A surface that mixes charged side chains, exposed backbone and a small hydrophobic patch poses an awkward chemical problem: a binder must cover the oily part without leaving the neighbouring polar groups stripped of water and unpaired. The site considered here, on an HTH arsR-type domain-containing protein from Pyrobaculum, was such a surface, and the binder was a nanobody. All structures and outcomes below were predicted computationally rather than measured, and real binding may differ.

Target sequence: MPRSKVVLEFVRGRGCVRVSDVAEAFGISRPSAARHLRKLRDAGFLRMYALGPVAYYCIGQFMESMAKHPLWGRFIEAVRRRADGRPLASIRLSKLLRAVGIEPVAVNLMTAAQLLRQMFSRCERRGKTQVCLK

Starting nanobody: QVQLQESGGGLVQAGGSLRLSCAASGTTSGIIGWGWYRQAPGKERELVASITSFGGTKYADSVKGRFTISRDNAKNTVYLQMNSLKPEDTAVYYCAVIDISRSYDIDDPDYWGQGTQVTVSS

In silico complex, binder last:
């Protein structure tokens, strides 16, 4: 069983994590991983952000923490580049996620959509594309 | 090794204010959390306020709205601003830190100061 300090170092390296990320990284059960993350949150070392049924535990504010993540940081940068110089950005979430190395499963699609809501005033789904207004 | 030096305690009238300081010296790069604890005679030591290097703060219910914890990274110092003091706040106040490199986990501070007496007269 890892110490919660070791779990904290893992989160610091990623900015944000889910319970499953900790469970996989340390070879522990999901309940044990959740216990570590809740203890760290309750002690003030992490913040919890709920995205529907999924919680992210972050070292700080959600957008700043996700920008530090090795993969989600690349996603954020890719979105910014597509929006640069335009009043509207068209983002094909599954395609962009794959391009930065993120599997476009349900939890990652929900995460990507939440990031877009933080980055734009509004987004509208049109089929496989999110159309976002700066 | 981390050494902690508290200062700012003393005698104050009810309704008054005090500012406690805790300066850390030695190998401080591993410190990830700072806490103020207090212990009144015949009572268990209790957490009063804590702050993390990530900005998270926590306060005991009995001090919320009256006490404020803050940090000065450049000076390796943590402060406790205590306003609207009550006789019930009378205690020895201890500074404590959590060091990421030490063997104790986050529930059990790795280093403690010697304590500073705060006495609030009615």
């Amino acid at each position: 069983m890892p110490r919660s300090k070791v779990v904290l170092e893992f989160v610091r390296g990623r900015g944000c994590v889910r319970v499953s990320d900790v469970a996989e990284a340390f070879g522990i059960s999901r309940p044990s991983a959740a216990r570590h993350l809740r203890k760290l949150r309750d002690a003030g070392f992490l913040r919890m952000y709920a995205l529907g049924p999924v919680a992210y535990y972050c070292i700080g504010q959600f957008m700043e923490s996700m920008a530090k993540h090795p993969l989600w940081g690349r996603f954020i940068e890719a979105v910014r580049r597509r929006a640069d110089g335009r009043p509207l950005a068209s983002i094909r979430l599954s395609k962009l996620l794959r391009a930065v190395g993120i599997e476009p499963v349900a939890v990652n699609l929900m995460t990507a959509a939440q990031l877009l809501r933080q980055m734009f005033s509004r987004c509208e789904r049109r089929g496989k594309t999110q159309v976002c207004l700066k | 090794q981390v050494q902690l030096q508290e200062s700012g305690g003393g005698l104050v009238q009810a309704g008054g204010s005090l500012r406690l300081s805790c300066a850390a010296s030695g190998t401080t790069s591993g410190i990830i959390g700072w806490g103020w604890y207090r212990q009144a005679p015949g009572k268990e030591r209790e957490l009063v306020a804590s702050i993390t290097s990530f900005g998270g703060t926590k306060y005991a219910d009995s001090v919320k709205g009256r006490f404020t914890i803050s940090r000065d990274n450049a000076k390796n110092t943590v402060y406790l601003q205590m306003n609207s003091l009550k006789p019930e706040d009378t205690a020895v106040y201890y500074c404590a830190v959590i060091d990421i490199s030490r063997s104790y986990d986050i529930d059990d501070p790795d280093y403690w100061g010697q304590g500073t007496q705060v006495t609030v007269s009615s």

In the starting model, the binder's CDR3 lay along target R3, S4 and K5, at the beginning of a helix, and reached across to K39, L40 and F45. Binder I32 in CDR1 also rested on target F45, while CDR2 met the target around D42, G44 and F45. Each step applied one or two swaps to the best design so far.

The first step, D105A in CDR3, was expected to reduce affinity. The aspartate had packed against target R3 and S4 and hydrogen-bonded to the backbone of S4 and K5. A carboxylate suits the free amide groups at the start of a helix, and alanine's inability to accept such bonds probably explained why the variant had no reliable placement.

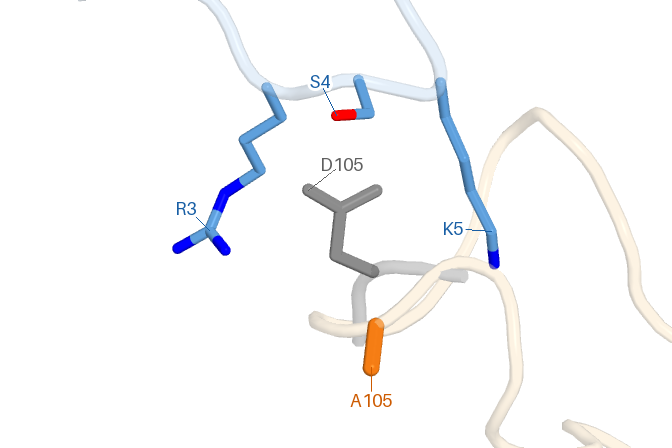
D105A beside target R3, S4 and K5, with the old side chain in gray, the new one in orange and target residues in blue. Dashes in these pictures mark polar contacts in a single prediction; the discussion ignores those that don't recur across predictions.

D105S also underperformed the starting design in silico, and its binding mode was uncertain. Serine can form hydrogen bonds, but it is shorter than aspartate and uncharged, so polarity alone seemed insufficient for the backbone of target S4 and K5.

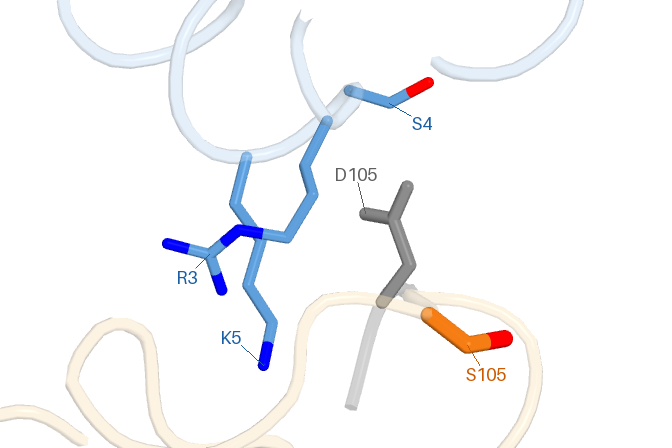
D105S, overlaid on the earlier pose, near target R3, S4 and K5.

Pairing G56P in CDR2 with D110N in CDR3 weakened predicted binding. Binder G56 had only grazed target G44, whereas D110 had formed a salt bridge with target K5. No dependable complex emerged, and either the lost charge or proline's constraint on the loop could have been responsible.

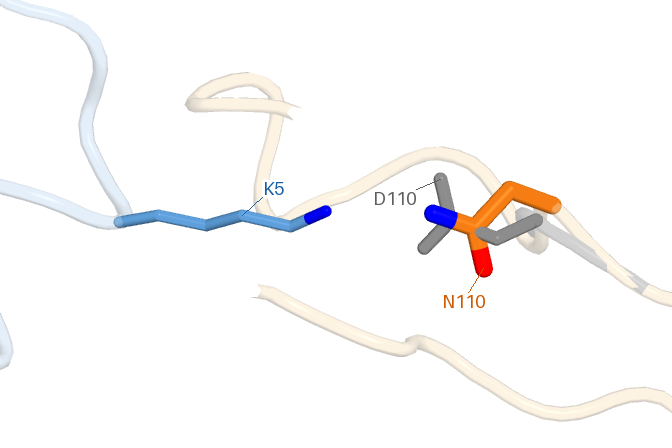
D110N and target K5, with the variant superimposed on the earlier pose.

The CDR3 swap I100Y was predicted to be harmful. Isoleucine had lain against target K5 and E9, whose side chains offer hydrocarbon stems beneath their charged tips. A broad aromatic ring may have fitted there poorly, although the variant could not be positioned well enough to tell.

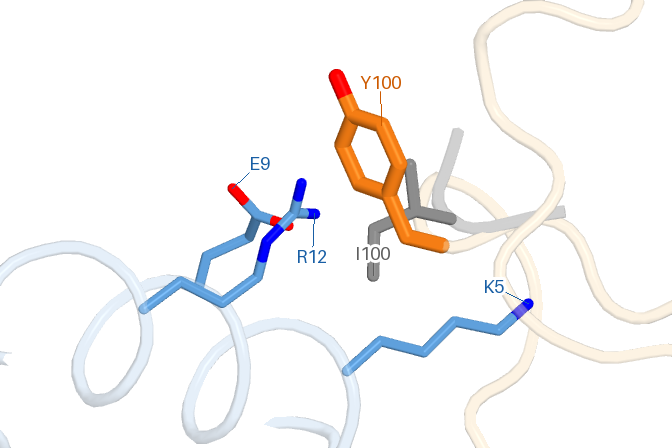
I100Y on the earlier pose, alongside target K5, E9 and R12.

Together, D99N and D105K in CDR3 were expected to hurt. Binder D99 had bonded to target K5 through its own backbone, and D105 had engaged the start of the target helix. Removing acids and adding a lysine near target R3 and K5 plausibly caused repulsion, but the new geometry was unresolved and the swaps' effects could not be separated.

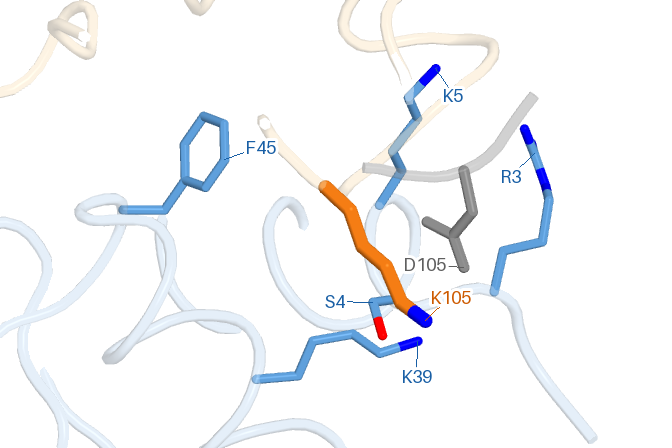
D105K, placed on the earlier pose, with target R3, S4, K5, K39 and F45.

Predicted binding was weaker with D107Q. This CDR3 aspartate had made a salt bridge with target K39, and the variant had no convincing pose. Glutamine is polar but neutral and longer, which suggested that the charge pairing mattered.

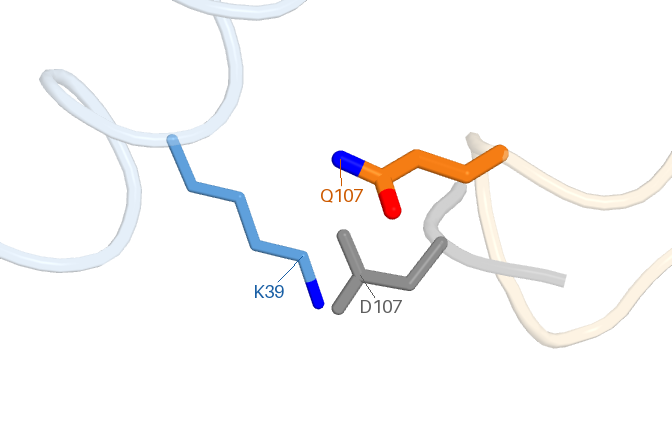
D107Q next to target K39.

D99R underperformed in silico. The original hydrogen bond to target K5 came from the binder's main chain and could in principle have survived, so that contact did not explain the result. With no trustworthy structure for the variant, charge repulsion and a change in loop shape both remained possible.

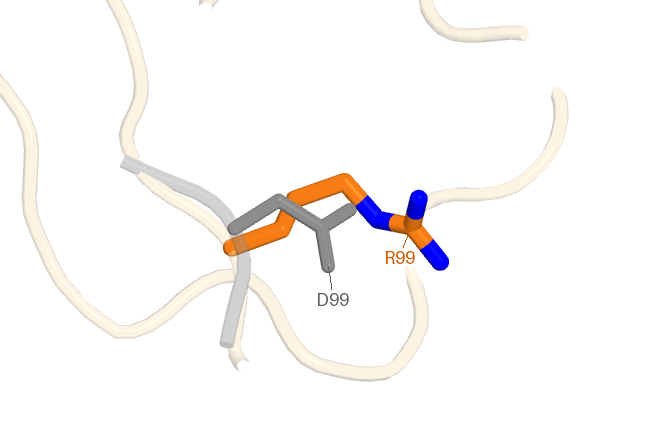
D99R on the earlier pose, with no target residue near enough to be drawn.

In CDR2, T52K was expected to reduce affinity. Threonine had hydrogen-bonded to the backbone of target G44 while nestling against G44 and F45. The lysine variant found no clear orientation, perhaps because a long, charged chain could not replace a short hydroxyl so close to the target loop.

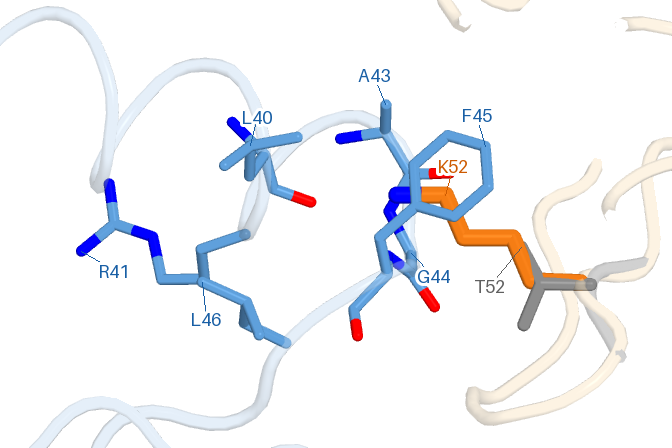
T52K, overlaid on the earlier pose, near target A43, G44, F45 and L46.

The combination of G33Y in CDR1 and I106V in CDR3 was predicted to be harmful. Binder G33 had made no persistent contact, but I106 had been seated among target S4, K5, K39, L40 and F45. Valine might have underfilled that space, or tyrosine might have crowded the binder's loops; the poorly defined complex did not distinguish these possibilities.

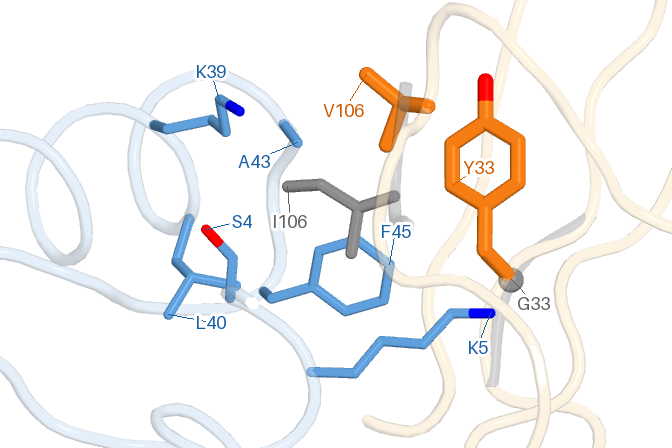
I106V and G33Y on the earlier pose, with target S4, K5, K39, L40, A43 and F45.

F54L in CDR2 outperformed the starting design in silico and became the best design so far. Phenylalanine had touched target R12, F45 and I59. Leucine kept F45 and I59, gave up R12 and reached L46, suggesting that a smaller, branched side chain settled more comfortably into the hydrophobic patch.

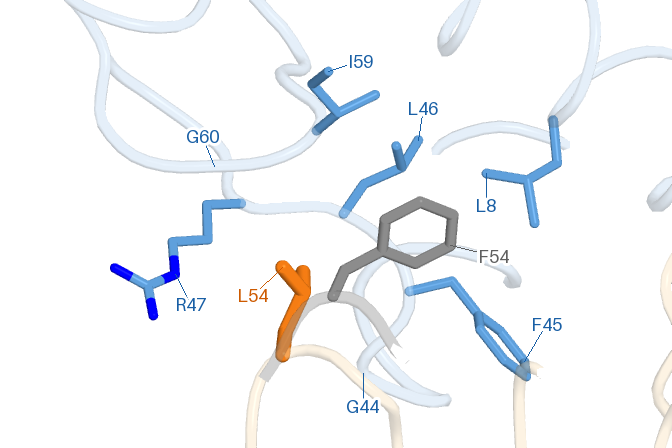
F54L among target residues including F45, L46 and I59.

On this new background, T52N was expected to reduce affinity sharply. The threonine's bond to the target G44 backbone and its packing on G44 and F45 gave way to an uncertain pose. Asparagine can also donate hydrogen bonds, so its larger size and different geometry were the likelier difficulty.

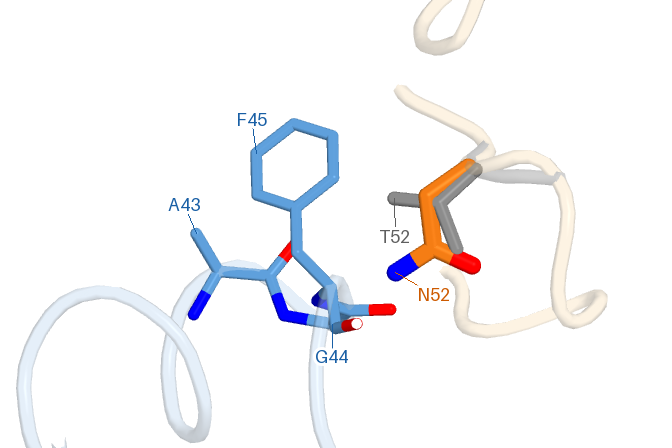
T52N, superimposed on the earlier pose, beside target A43, G44 and F45.

S103R in CDR3 was predicted to be helpful and was carried forward with F54L. Serine and arginine made the same main-chain hydrogen bond to target R3, so the contacts left the gain unexplained. Evidently the model could accommodate a positive side chain here despite the basic target residues nearby.

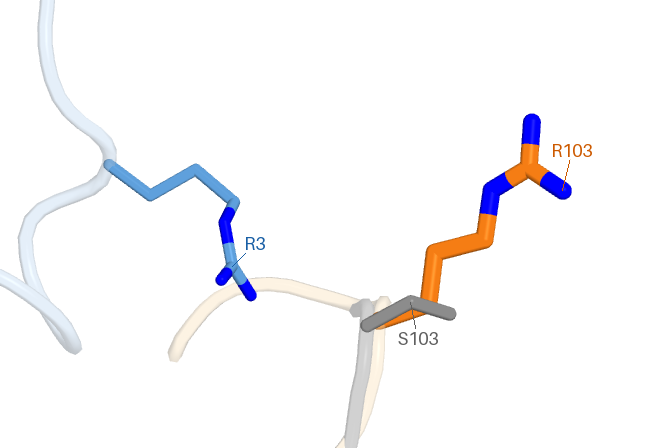
S103R beside target R3.

With T52Y, predicted binding was far weaker than for the best design so far. No credible arrangement replaced the threonine's close fit against target G44 and F45. Tyrosine retains a hydroxyl but carries it beyond a bulky ring, and like lysine and asparagine it was probably too large for the position.

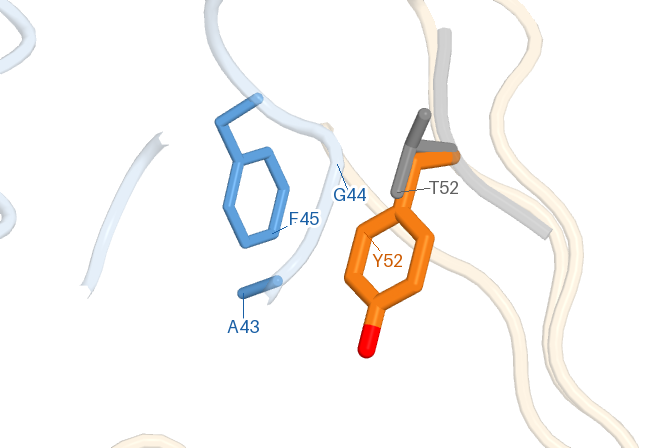
T52Y on the earlier pose, with target A43, G44 and F45.

I106P was expected to hurt severely. In the best design so far, this isoleucine packed on target K39, L40 and F45, whereas the proline variant could not be placed with confidence. Proline has less hydrophobic reach and restricts the backbone, which may also have disturbed the neighbouring binder residues D105 and D107.

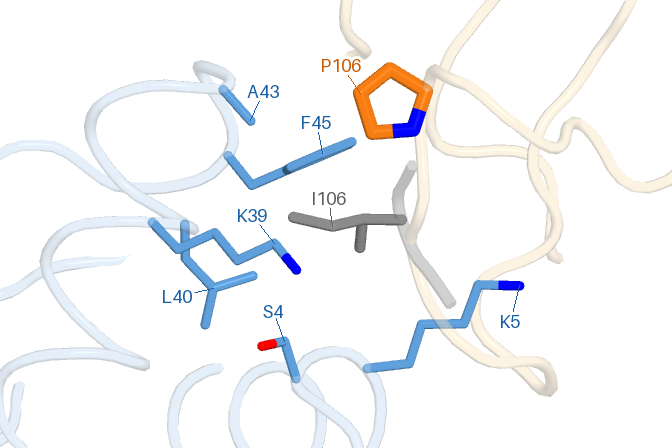
I106P, overlaid on the earlier pose, among target residues including K39, L40 and F45.

The CDR3 pair R102E and Y104R was expected to enhance affinity, and both swaps were kept. Binder position 102 retained its main-chain bonds to target R3 and K5, as did position 104 to K5. Elsewhere, binder I100 gained packing on target K5, and I106 on target S4. Glutamate might have complemented the basic surroundings, or the loop might have seated more closely, but neither swap could be credited alone.

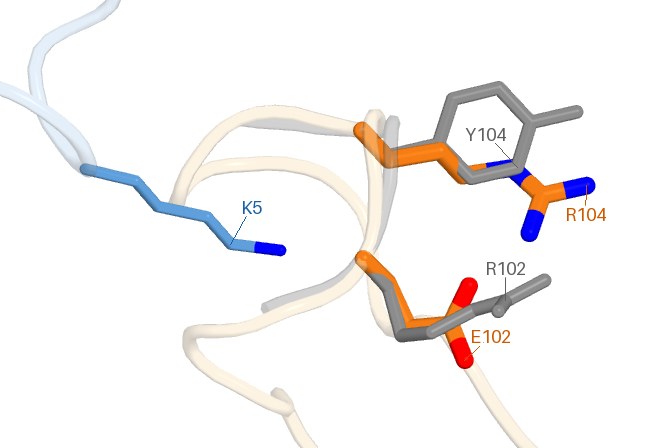
R102E and Y104R near target K5.

Predicted binding grew stronger with T52S and G56K in CDR2, and both joined the best design so far. Serine preserved the hydrogen bond to the target G44 backbone and the packing on G44 and F45, consistent with a need for a small hydroxyl. Where glycine had lacked a stable contact, K56 bonded to the backbone of target D42 and lay against D42 and G44. Lysine suits the exposed carbonyls at a helix end, although its contribution was not isolated.

Other binder contacts shifted too. L54 gained packing and a backbone-to-backbone hydrogen bond with target G44 while leaving I59, and I100 exchanged its contact with target K5 for one with R12.

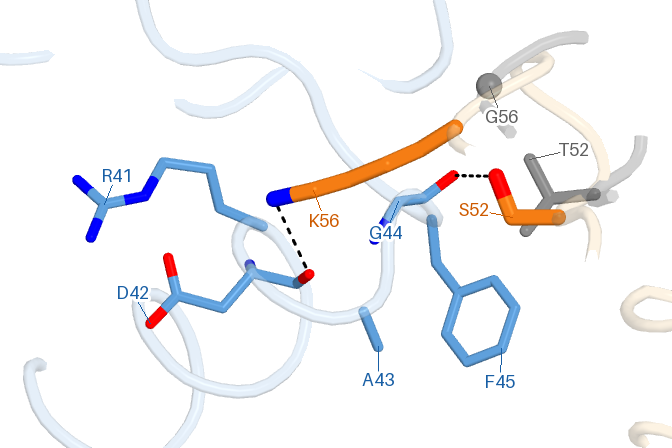
T52S and G56K beside target R41, D42, A43, G44 and F45.

D105Q combined with I106T underperformed by a wide margin in silico. The aspartate had bonded to the backbone of target S4 and K5, and the isoleucine had bridged those residues with K39, L40 and F45. The variant lacked a settled binding mode; lost charge, a polar group in a hydrophobic seat, or both could have accounted for this.

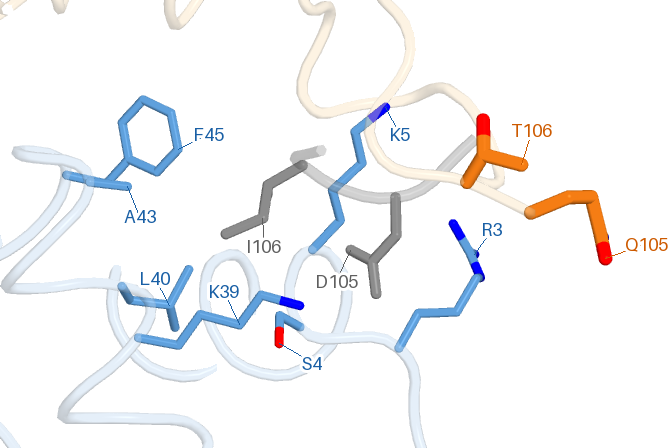
D105Q and I106T on the earlier pose, with target residues including S4, K5, K39, L40 and F45.

L54E in CDR2 with I98L in CDR3 was predicted to be very harmful. Binder L54 had bonded to the target G44 backbone and covered G44, F45 and L46, while I98 had merely brushed target K5 and F45. Placing a carboxylate on the hydrophobic patch seemed the likelier cause, but the new pose was unreliable and an effect of I98L could not be excluded.

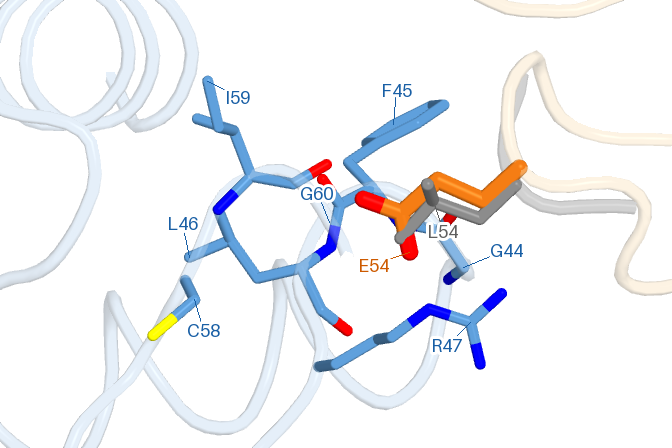
L54E, overlaid on the earlier pose, near target G44, F45, L46 and I59.

The best design overall carried T52S, F54L, G56K, R102E, S103R and Y104R. It far outperformed the starting nanobody in silico, and its interface was predicted with moderate confidence.

Final nanobody: QVQLQESGGGLVQAGGSLRLSCAASGTTSGIIGWGWYRQAPGKERELVASISSLGKTKYADSVKGRFTISRDNAKNTVYLQMNSLKPEDTAVYYCAVIDISERRDIDDPDYWGQGTQVTVSS

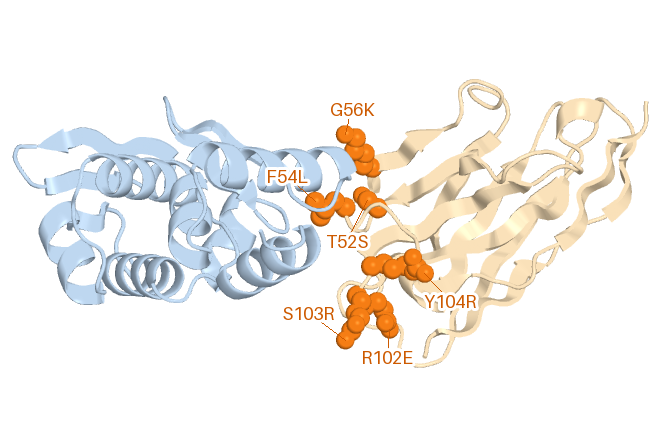
The whole final complex, with the target in pale blue, the binder in pale orange and side chains that differ from the start as orange spheres.

Taken together, the predictions favored a binder whose CDR3 met the target's basic residues with precisely placed acids: D105 at the backbone of target S4 and K5, D107 opposite K39 and, less certainly, D110 opposite K5. They also favored keeping D99, an aliphatic I100 and a full-sized hydrophobic I106 against target L40 and F45. Binder positions 102 to 104 engaged the target through their main chain and accepted quite different side chains, so the location of a charge appeared to matter more than the total.

In CDR2, the preferred arrangement was a small hydroxyl at 52 for the target G44 backbone, leucine at 54 on target F45 and L46, and, in company with S52, lysine at 56 reaching the backbone of target D42. The predictions argued against enlarging binder position 52, putting tyrosine at 100 or arginine at 99, removing the acids at 105 or 107, and introducing proline at 106. On the weaker evidence of paired swaps, they also disfavored a smaller or polar residue at 106 and a negative charge at 54.